User: Which surface of the target does this nanobody cover? The target is a Tyr recombinase domain-containing protein from Paenibacillus.

Target sequence: MSRITKDELVLFISDLEKYEDIALLLCTFLGITREELSTLTVNSVLKDDLFLYDRDKTRVFNYNDTSEHQLLRSLLARMNEEEIRNISRNMDERFVRLGELINMKNMTFDYIRASGKEAGTF

Starting nanobody: EVQLVESGGGLVQAGGSLRLFCAASGFTRNRRSMAWLRQAPGKRREWVALILGNGFIIYADSVKDRFTISRDNAKNTVSLQMNSLKPEDTAIYFCARYRRPKYKLWGQGTQVTVSS

A model of the two together, with the target as the first chain:
């Protein structure tokens, strides 16, 4: 099974209208975990980085100069609290629907995260 | 059937400028998103500039502040103004639109060559 490339992902997300869906795909491709996504709030979004919480662990996601990091930074800075909390809402169902848009029967969180890892984003 | 046609490429000296155009022909839906990509010989295709479906514009870091994407809805065209060109900008430039449910639309490309 071939992975989605960075270029293919960027073209796909450019055609989406909801910031929440774009952010879900980007965060997943960049190696942010299900738990980190589920705890994301507007207070997680700092000027130059993203504060992530995974149960009792914390980390700082530092934006680098790559286009996918800068796209995520710009996107999160535009989102309100409700939109940020919605990034993880019903994510598995949303991955199925997003996969249907590109005729991909098995688009999942794991598929997108593995694609990001293969692309060297984390 | 929608086709995308790129134009405006050519040979230019480093430091110069070019303006690329992307025109849609045939039957079209009113879509707002558009991307410019480029591919240099022996390299992977990379994105250059995006207009997102909601109108937000994002540039690749390598072209930020030198390239400007703009849209003319009356003419159904998108253009890419490229300033301060460098030899590493040499590539075939493509415009693209992600068409639901399953197609990507690619043009034939237009060659840009930047000499030193």
């Amino acid at each position: 099974m071939s992975r989605i490339t960075k270029d293919e992902l960027v073209l796909f997300i450019s055609d989406l209208e909801k910031y929440e869906d774009i952010a879900l795909l980007l965060c997943t491709f960049l190696g942010i975990t299900r738990e980190e996504l589920s705890t994301l709030t507007v207070n997680s979004v700092l000027k130059d980085d993203l504060f992530l919480y995974d149960r009792d662990k914390t980390r700082v996601f530092n934006y680098n100069d790559t286009s996918e990091h800068q796209l995520l930074r710009s996107l999160l800075a535009r989102m309100n609290e409700e939109e940020i909390r919605n990034i993880s809402r019903n994510m598995d169902e949303r991955f199925v629907r997003l996969g249907e848009l590109i005729n991909m029967k098995n688009m999942t969180f794991d598929y997108i995260r593995a694609s990001g890892k293969e692309a060297g984003t984390f | 059937e929608v086709q995308l046609v790129e134009s405006g490429g050519g040979l230019v000296q480093a430091g110069g400028s070019l303006r690329l155009f992307c025109a849609a022909s045939g039957f079209t839906r009113n879509r707002r998103s558009m991307a410019w990509l480029r591919q240099a010989p022996g390299k992977r295709r990379e994105w250059v500039a995006l207009i997102l479906g909601n109108g937000f514009i994002i540039y690749a870091d390598s072209v930020k502040d030198r390239f400007t994407i703009s849209r003319d809805n009356a003419k159904n065209t998108v253009s890419l103004q490229m300033n301060s060109l460098k030899p590493e900008d040499t590539a075939i430039y493509f415009c693209a639109r992600y068409r639901r449910p399953k197609y990507k639309l690619w043009g034939q490309g237009t060659q840009v060559t930047v000499s030193s």

Reply: The surface in question is a group of helices and adjoining loops, although the starting nanobody has no reliable placement on it. All structures and binding outcomes here are computed, not measured. Numbering runs sequentially along each chain, not by an antibody scheme, and residues are the binder's unless marked as the target's.

User: Would you expect A35->I in CDR1, with G53->S and N54->D in CDR2, to destabilise the complex?

Reply: No, predicted stability stays about the same, so the starting design remains the parent sequence. I35 rests against target L11, S53 finds no steady partner, and D54 forms a hydrogen bond to target Y19 and a salt bridge to target R78. These contacts bring no clear advantage.

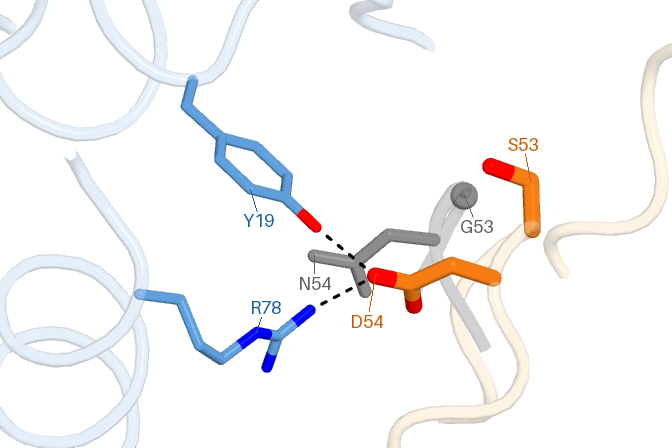
N54->D and G53->S near target Y19 and R78, with the old binder laid onto the new pose, old side chains gray, new ones orange and target residues blue. Dashes in these pictures mark polar contacts in a single prediction; the text follows the consensus of the predictions, so the two can differ.

User: What do L52->Y and F56->H, both in CDR2, do to affinity?

Reply: They lower predicted affinity. Both introduce polar groups, but the placement stays too uncertain for contacts to explain the loss.

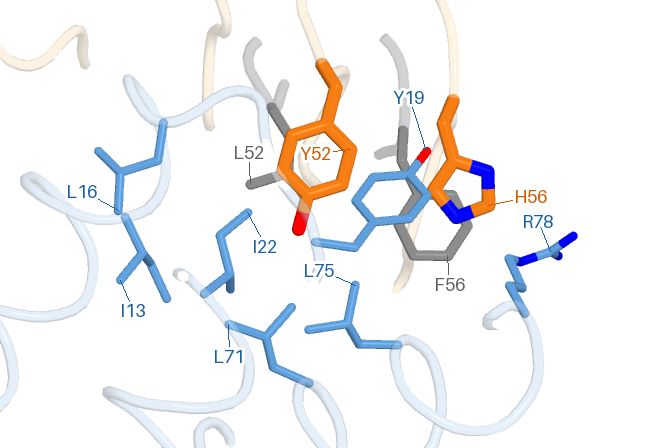
L52->Y and F56->H near target I13, Y19, I22 and L71.

User: Does the variant with R31->N in CDR1 and Y98->E in CDR3 gain or lose affinity?

Reply: Neither; predicted affinity is conserved. The loops become more negative, and the binder still has no dependable position.

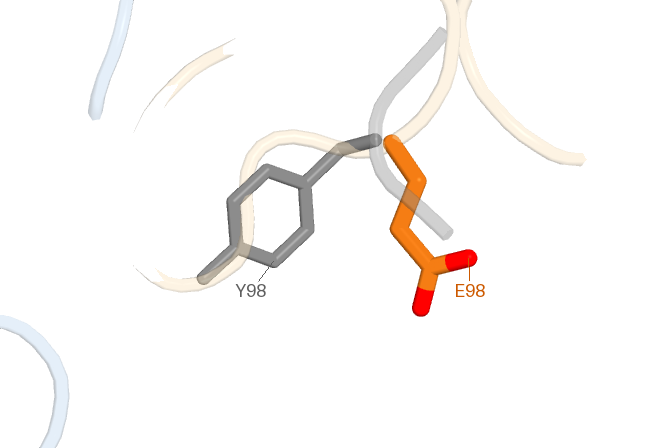
Y98->E, with the old binder laid onto the new pose and no target residue close enough to draw.

User: Quick check on L50->F with L52->Y in CDR2: gain, loss, or wash?

Reply: A predicted loss. Two rings replace two leucines without settling the pose, so the cause is unclear.

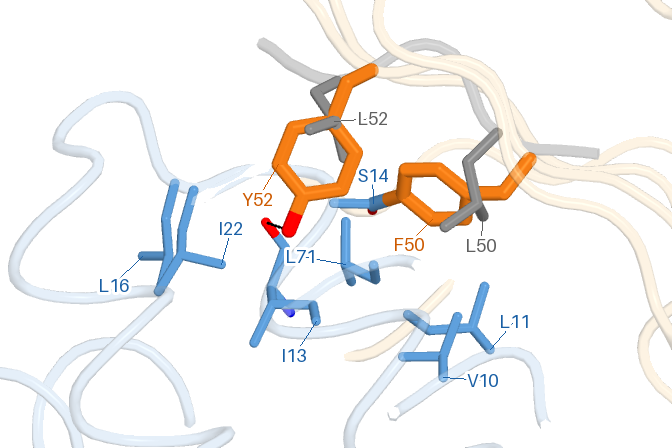
L50->F and L52->Y near target V10, L11, I13 and L71.

User: Is L52->F with F56->L an improvement on the parent sequence?

Reply: Yes, a large predicted improvement, and this becomes the parent sequence. The binder now has a defined pose: F52 nestles against target I13, S14, I22 and L71, while L56 lies on target L71, S74, L75 and R78. This largely hydrophobic patch probably suits both nonpolar side chains, though neither mutation can be credited alone.

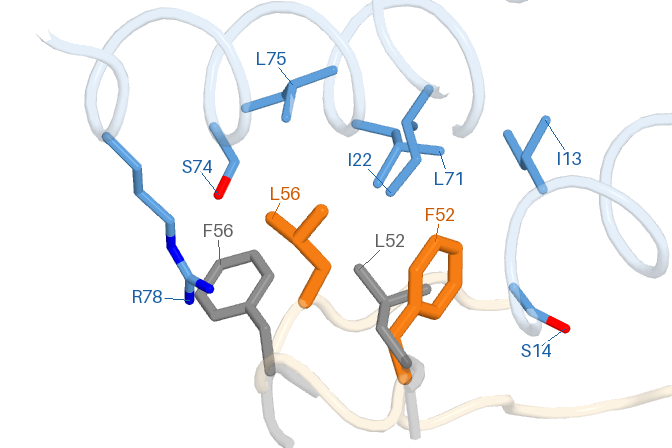
L52->F and F56->L among target I13, I22, L71, L75 and R78.

User: N54 touches target Y19, and L56 covers that patch. Could N54->D with L56->D boost binding?

Reply: No, predicted binding falls sharply, and the defined pose is lost. Burying carboxylates against nonpolar surface is probably costly, even near target R78.

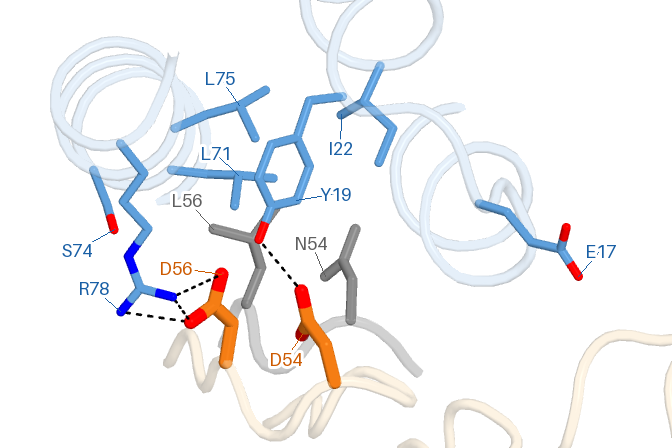
N54->D and L56->D near target Y19, L71, L75 and R78.

User: F52 sits in the patch, while R100 in CDR3 touches target L101 and salt-bridges target D15. Would you expect F52->L with R100->V to destabilise the complex?

Reply: Yes, the predicted destabilisation is severe, and no reliable placement remains. Both side chains shrink, plausibly weakening two anchors at once.

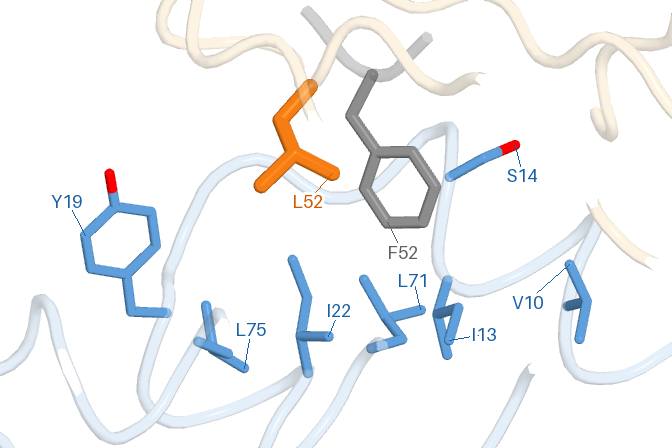
F52->L near target I13, S14, I22 and L71.

User: Y98 leans on target D15. What does Y98->H do to affinity?

Reply: It lowers predicted affinity. H98 touches target L11 and hydrogen-bonds to target D15, as S33 now does too, but R100 leaves target L101. Hydrophobic character may matter more here than extra hydrogen bonds.

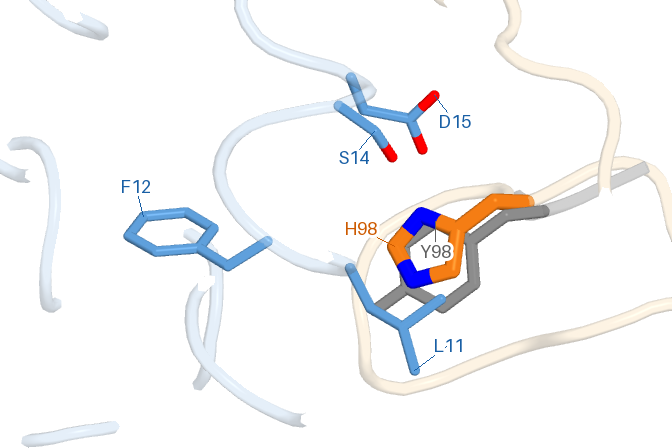
Y98->H beside target L11, F12, S14 and D15.

User: R100 holds target D15 by both side chain and backbone, and reaches target L101. Does R100->S gain or lose affinity?

Reply: It loses predicted affinity. S100 only grazes those residues, and a new contact between P101 and target I102 does not compensate. Serine is probably too short to cover this surface.

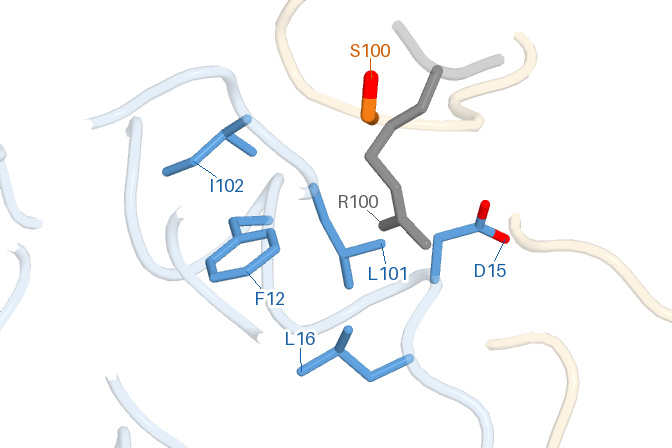
R100->S near target F12, D15, L101 and I102.

User: L56 lies along target L71, S74, L75 and R78. Is L56->D alone a gain, loss, or wash?

Reply: A predicted loss. D56 hydrogen-bonds to target Y19 and the binder shifts. Framework R45 gains a salt bridge to target D7, W47 trades its hydrogen bond there for contact with target S67 and L71, and F52 loses target I13. The charge seems to unseat CDR2 from its patch.

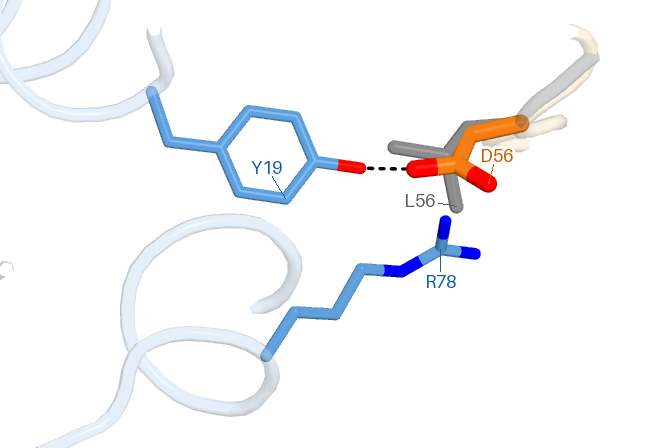
L56->D near target Y19 and R78, with the old binder laid onto the new pose.

User: S33 in CDR1 sits against target S14. Is S33->R an improvement on the parent sequence?

Reply: No, it is predicted to be a large step backward. R33 keeps that contact and adds a salt bridge to target D15, so the contacts do not explain the drop. Arginine may simply be too bulky here.

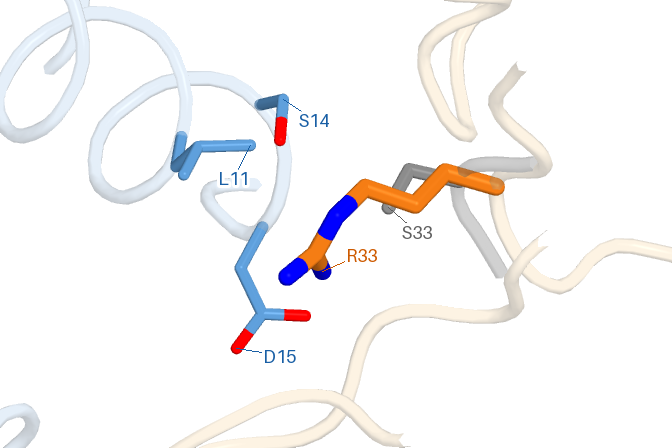
S33->R beside target L11, S14 and D15.

User: N54 touches target Y19. Could N54->L boost binding?

Reply: Yes, predicted binding improves, and L54 joins the parent sequence. It lies across target E17, K18 and Y19, with a backbone hydrogen bond to target R78. Nearby, the backbones of S33 and G53 gain hydrogen bonds to target D15 and S14, respectively. Leucine probably suits the tyrosine ring and the carbon stretches of its charged neighbours.

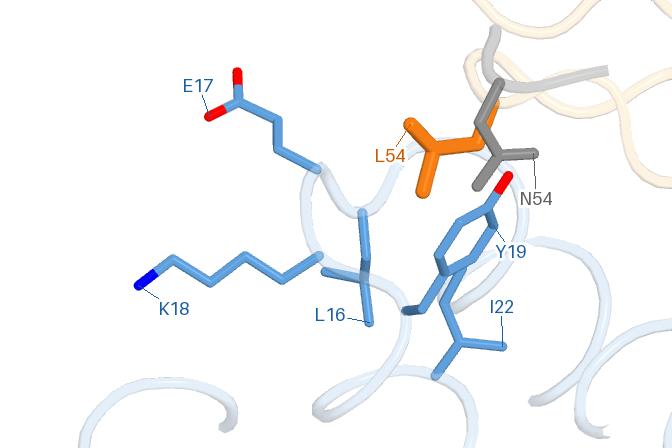
N54->L against target E17, K18 and Y19.

User: Y59 in CDR2 bonds through its backbone to target S67. R100 now touches target F12 and L101 and bonds to the backbone of target D15. Would you expect Y59->M with R100->L to destabilise the complex?

Reply: No, the complex is predicted to be more stable, and both mutations carry forward. M59 keeps the backbone bond. L100 covers target F12, D15 and L101 and bonds through its backbone to that aspartate, while S33 loses its own such bond. Position 100 apparently needs reach more than charge, though either mutation could supply the gain.

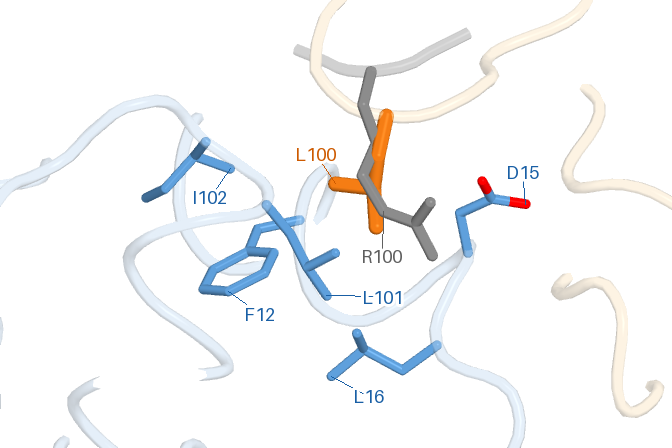
R100->L among target F12, D15 and L101.

User: G53 shares a backbone-to-backbone hydrogen bond with target S14. What does G53->K do to affinity?

Reply: Nothing meaningful; predicted affinity holds steady, and the parent sequence stays. K53 keeps the bond, touches target D15 and salt-bridges target E17. The cost of shedding water may cancel the attraction.

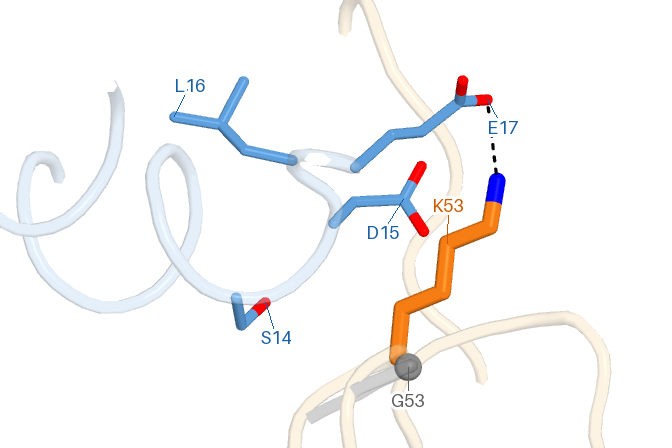
G53->K near target S14, D15 and E17.

User: R32 in CDR1 salt-bridges target D15 and E17, G53 bonds to target S14, and Y98 touches target L11 and D15. Does combining R32->Y, G53->K and Y98->I gain or lose affinity?

Reply: It gains predicted affinity and becomes the parent sequence. Y32 has no steady partner, K53 takes over both salt bridges, and I98 keeps the tyrosine's contacts. S33 switches its hydrogen bond from target S14 to target D15, L54 loses its bond to target R78, and binder D65 approaches the like-charged target D65. Since K53 alone is neutral, it may help only once R32 stops competing for the same acids, or the gain may come from the other mutations.

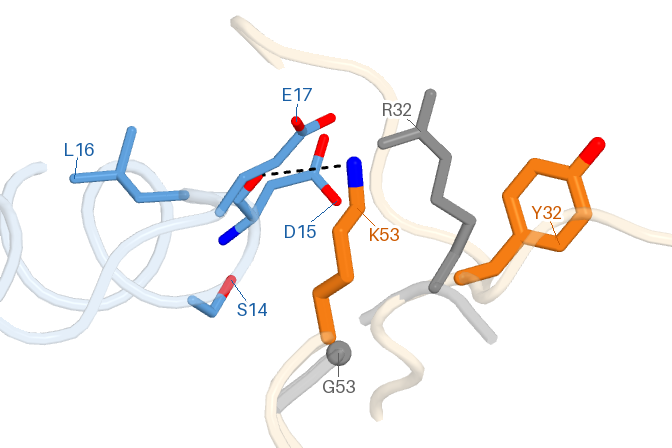
G53->K and R32->Y near target S14, D15 and E17.

User: L54 spans target E17, K18 and Y19, and I58 in CDR2 meets target V10, S67 and L71. Is L54->F with I58->E a gain, loss, or wash?

Reply: A heavy predicted loss, leaving the pose uncertain. A charge beside target V10 and L71 is a plausible cause, but the ring at 54 may also fit poorly.

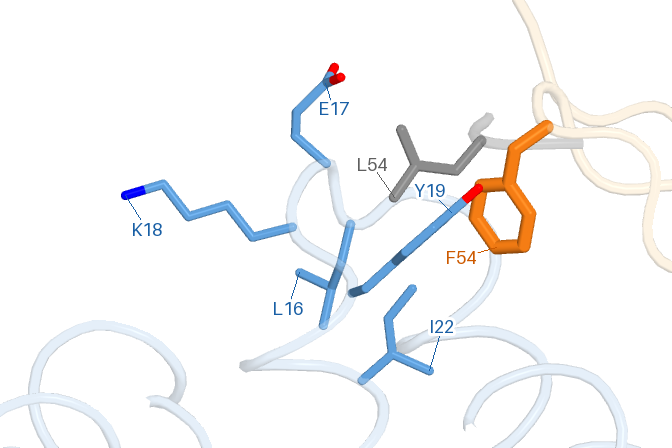
L54->F near target E17, K18 and Y19.

User: F52 contacts target I13, S14, I22 and L71, and Y103 in CDR3 rests on target L11. Is F52->E with Y103->L an improvement?

Reply: No, the prediction is far worse. E52 retains only target S14, and L103 scarcely reaches target L11. K53 also loses its backbone bond to target S14, and L54 leaves target E17. Replacing a ring with a charge in the hydrophobic patch probably hurts, though the mutations are not separated.

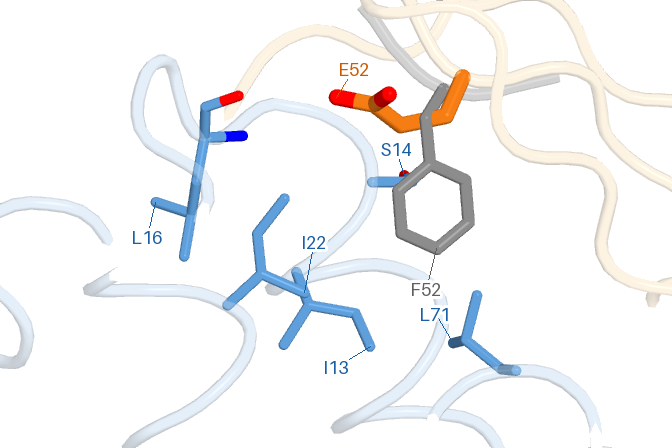
F52->E near target I13, S14, I22 and L71.

User: P101 in CDR3 touches target I102. Could P101->S boost binding?

Reply: No, predicted binding stays level, so P101 remains. S101 touches target F12 instead. S33 and L54 regain hydrogen bonds to target S14 and R78, while W47 and L100 lose contact with target V10 and D15, respectively. These changes may offset each other.

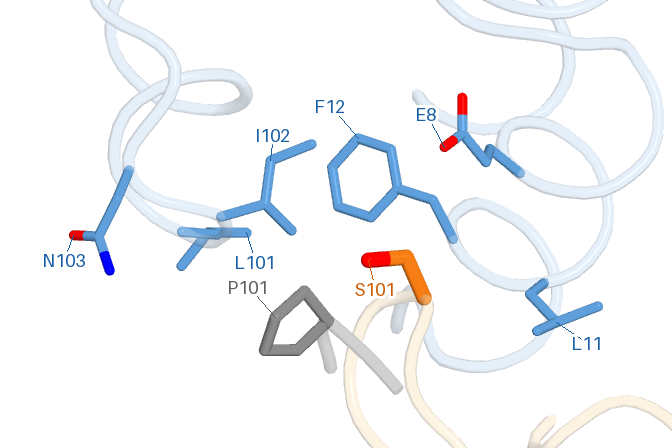
P101->S near target F12, L101 and I102.

User: L56 covers target Y19, L71, S74, L75 and R78, and I98 meets target L11 and D15. Would you expect L56->V with I98->V to destabilise the complex?

Reply: No, predicted stability is about the same, and the parent sequence stays. V98 keeps both contacts, V56 touches only target R78, and L50 and L100 lose target V10 and L101, respectively. The thinner contacts do not explain the tie, but smaller nonpolar side chains appear tolerated.

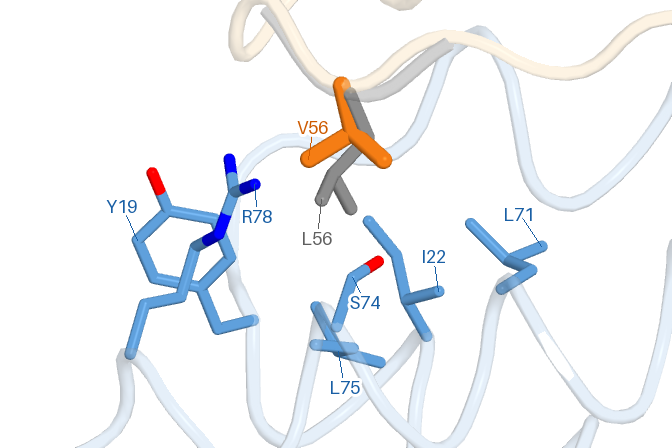
L56->V near target Y19, L71, L75 and R78.

User: Which design is best overall, and what does this target want from a binder?

Reply: The best carries R32->Y, L52->F, G53->K, N54->L, F56->L, Y59->M, Y98->I and R100->L. It is predicted to bind far better than the start, with a confidently modelled interface.

Final sequence: EVQLVESGGGLVQAGGSLRLFCAASGFTRNRYSMAWLRQAPGKRREWVALIFKLGLIIMADSVKDRFTISRDNAKNTVSLQMNSLKPEDTAIYFCARIRLPKYKLWGQGTQVTVSS

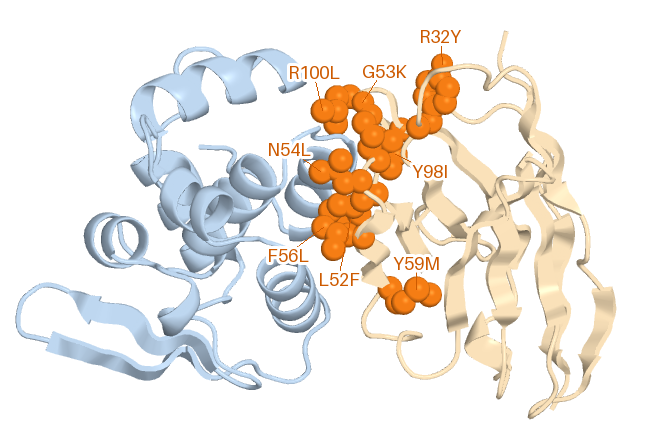
The whole final complex, with the target pale blue, the binder pale orange and side chains that differ from the start as orange spheres.

The predictions favor a hydrophobic CDR2: phenylalanine at 52 against target I13, I22 and L71, leucine at 54 over target Y19, and aliphatic side chains at 56 and 58. In CDR3, they favor isoleucine or valine at 98 and a side chain at 100 long enough to reach target F12 and L101, such as leucine.

Polar contacts surround this core. A small S33 hydrogen-bonds to target D15, and K53 pairs with target D15 and E17. The backbone at 59 bonds to target S67, while framework W47, D61 and K64 engage target D7, K6 and D65, respectively.

The predictions disfavor aspartate at 56, arginine at 33, histidine at 98 and serine at 100. Glutamate at 52 or 58 and tyrosine or leucine at 52 also look unfavorable, though that evidence comes from paired mutations. On this surface, an added salt bridge or hydrogen bond is no guarantee of better predicted binding, and well-fitted nonpolar contact is the more dependable guide.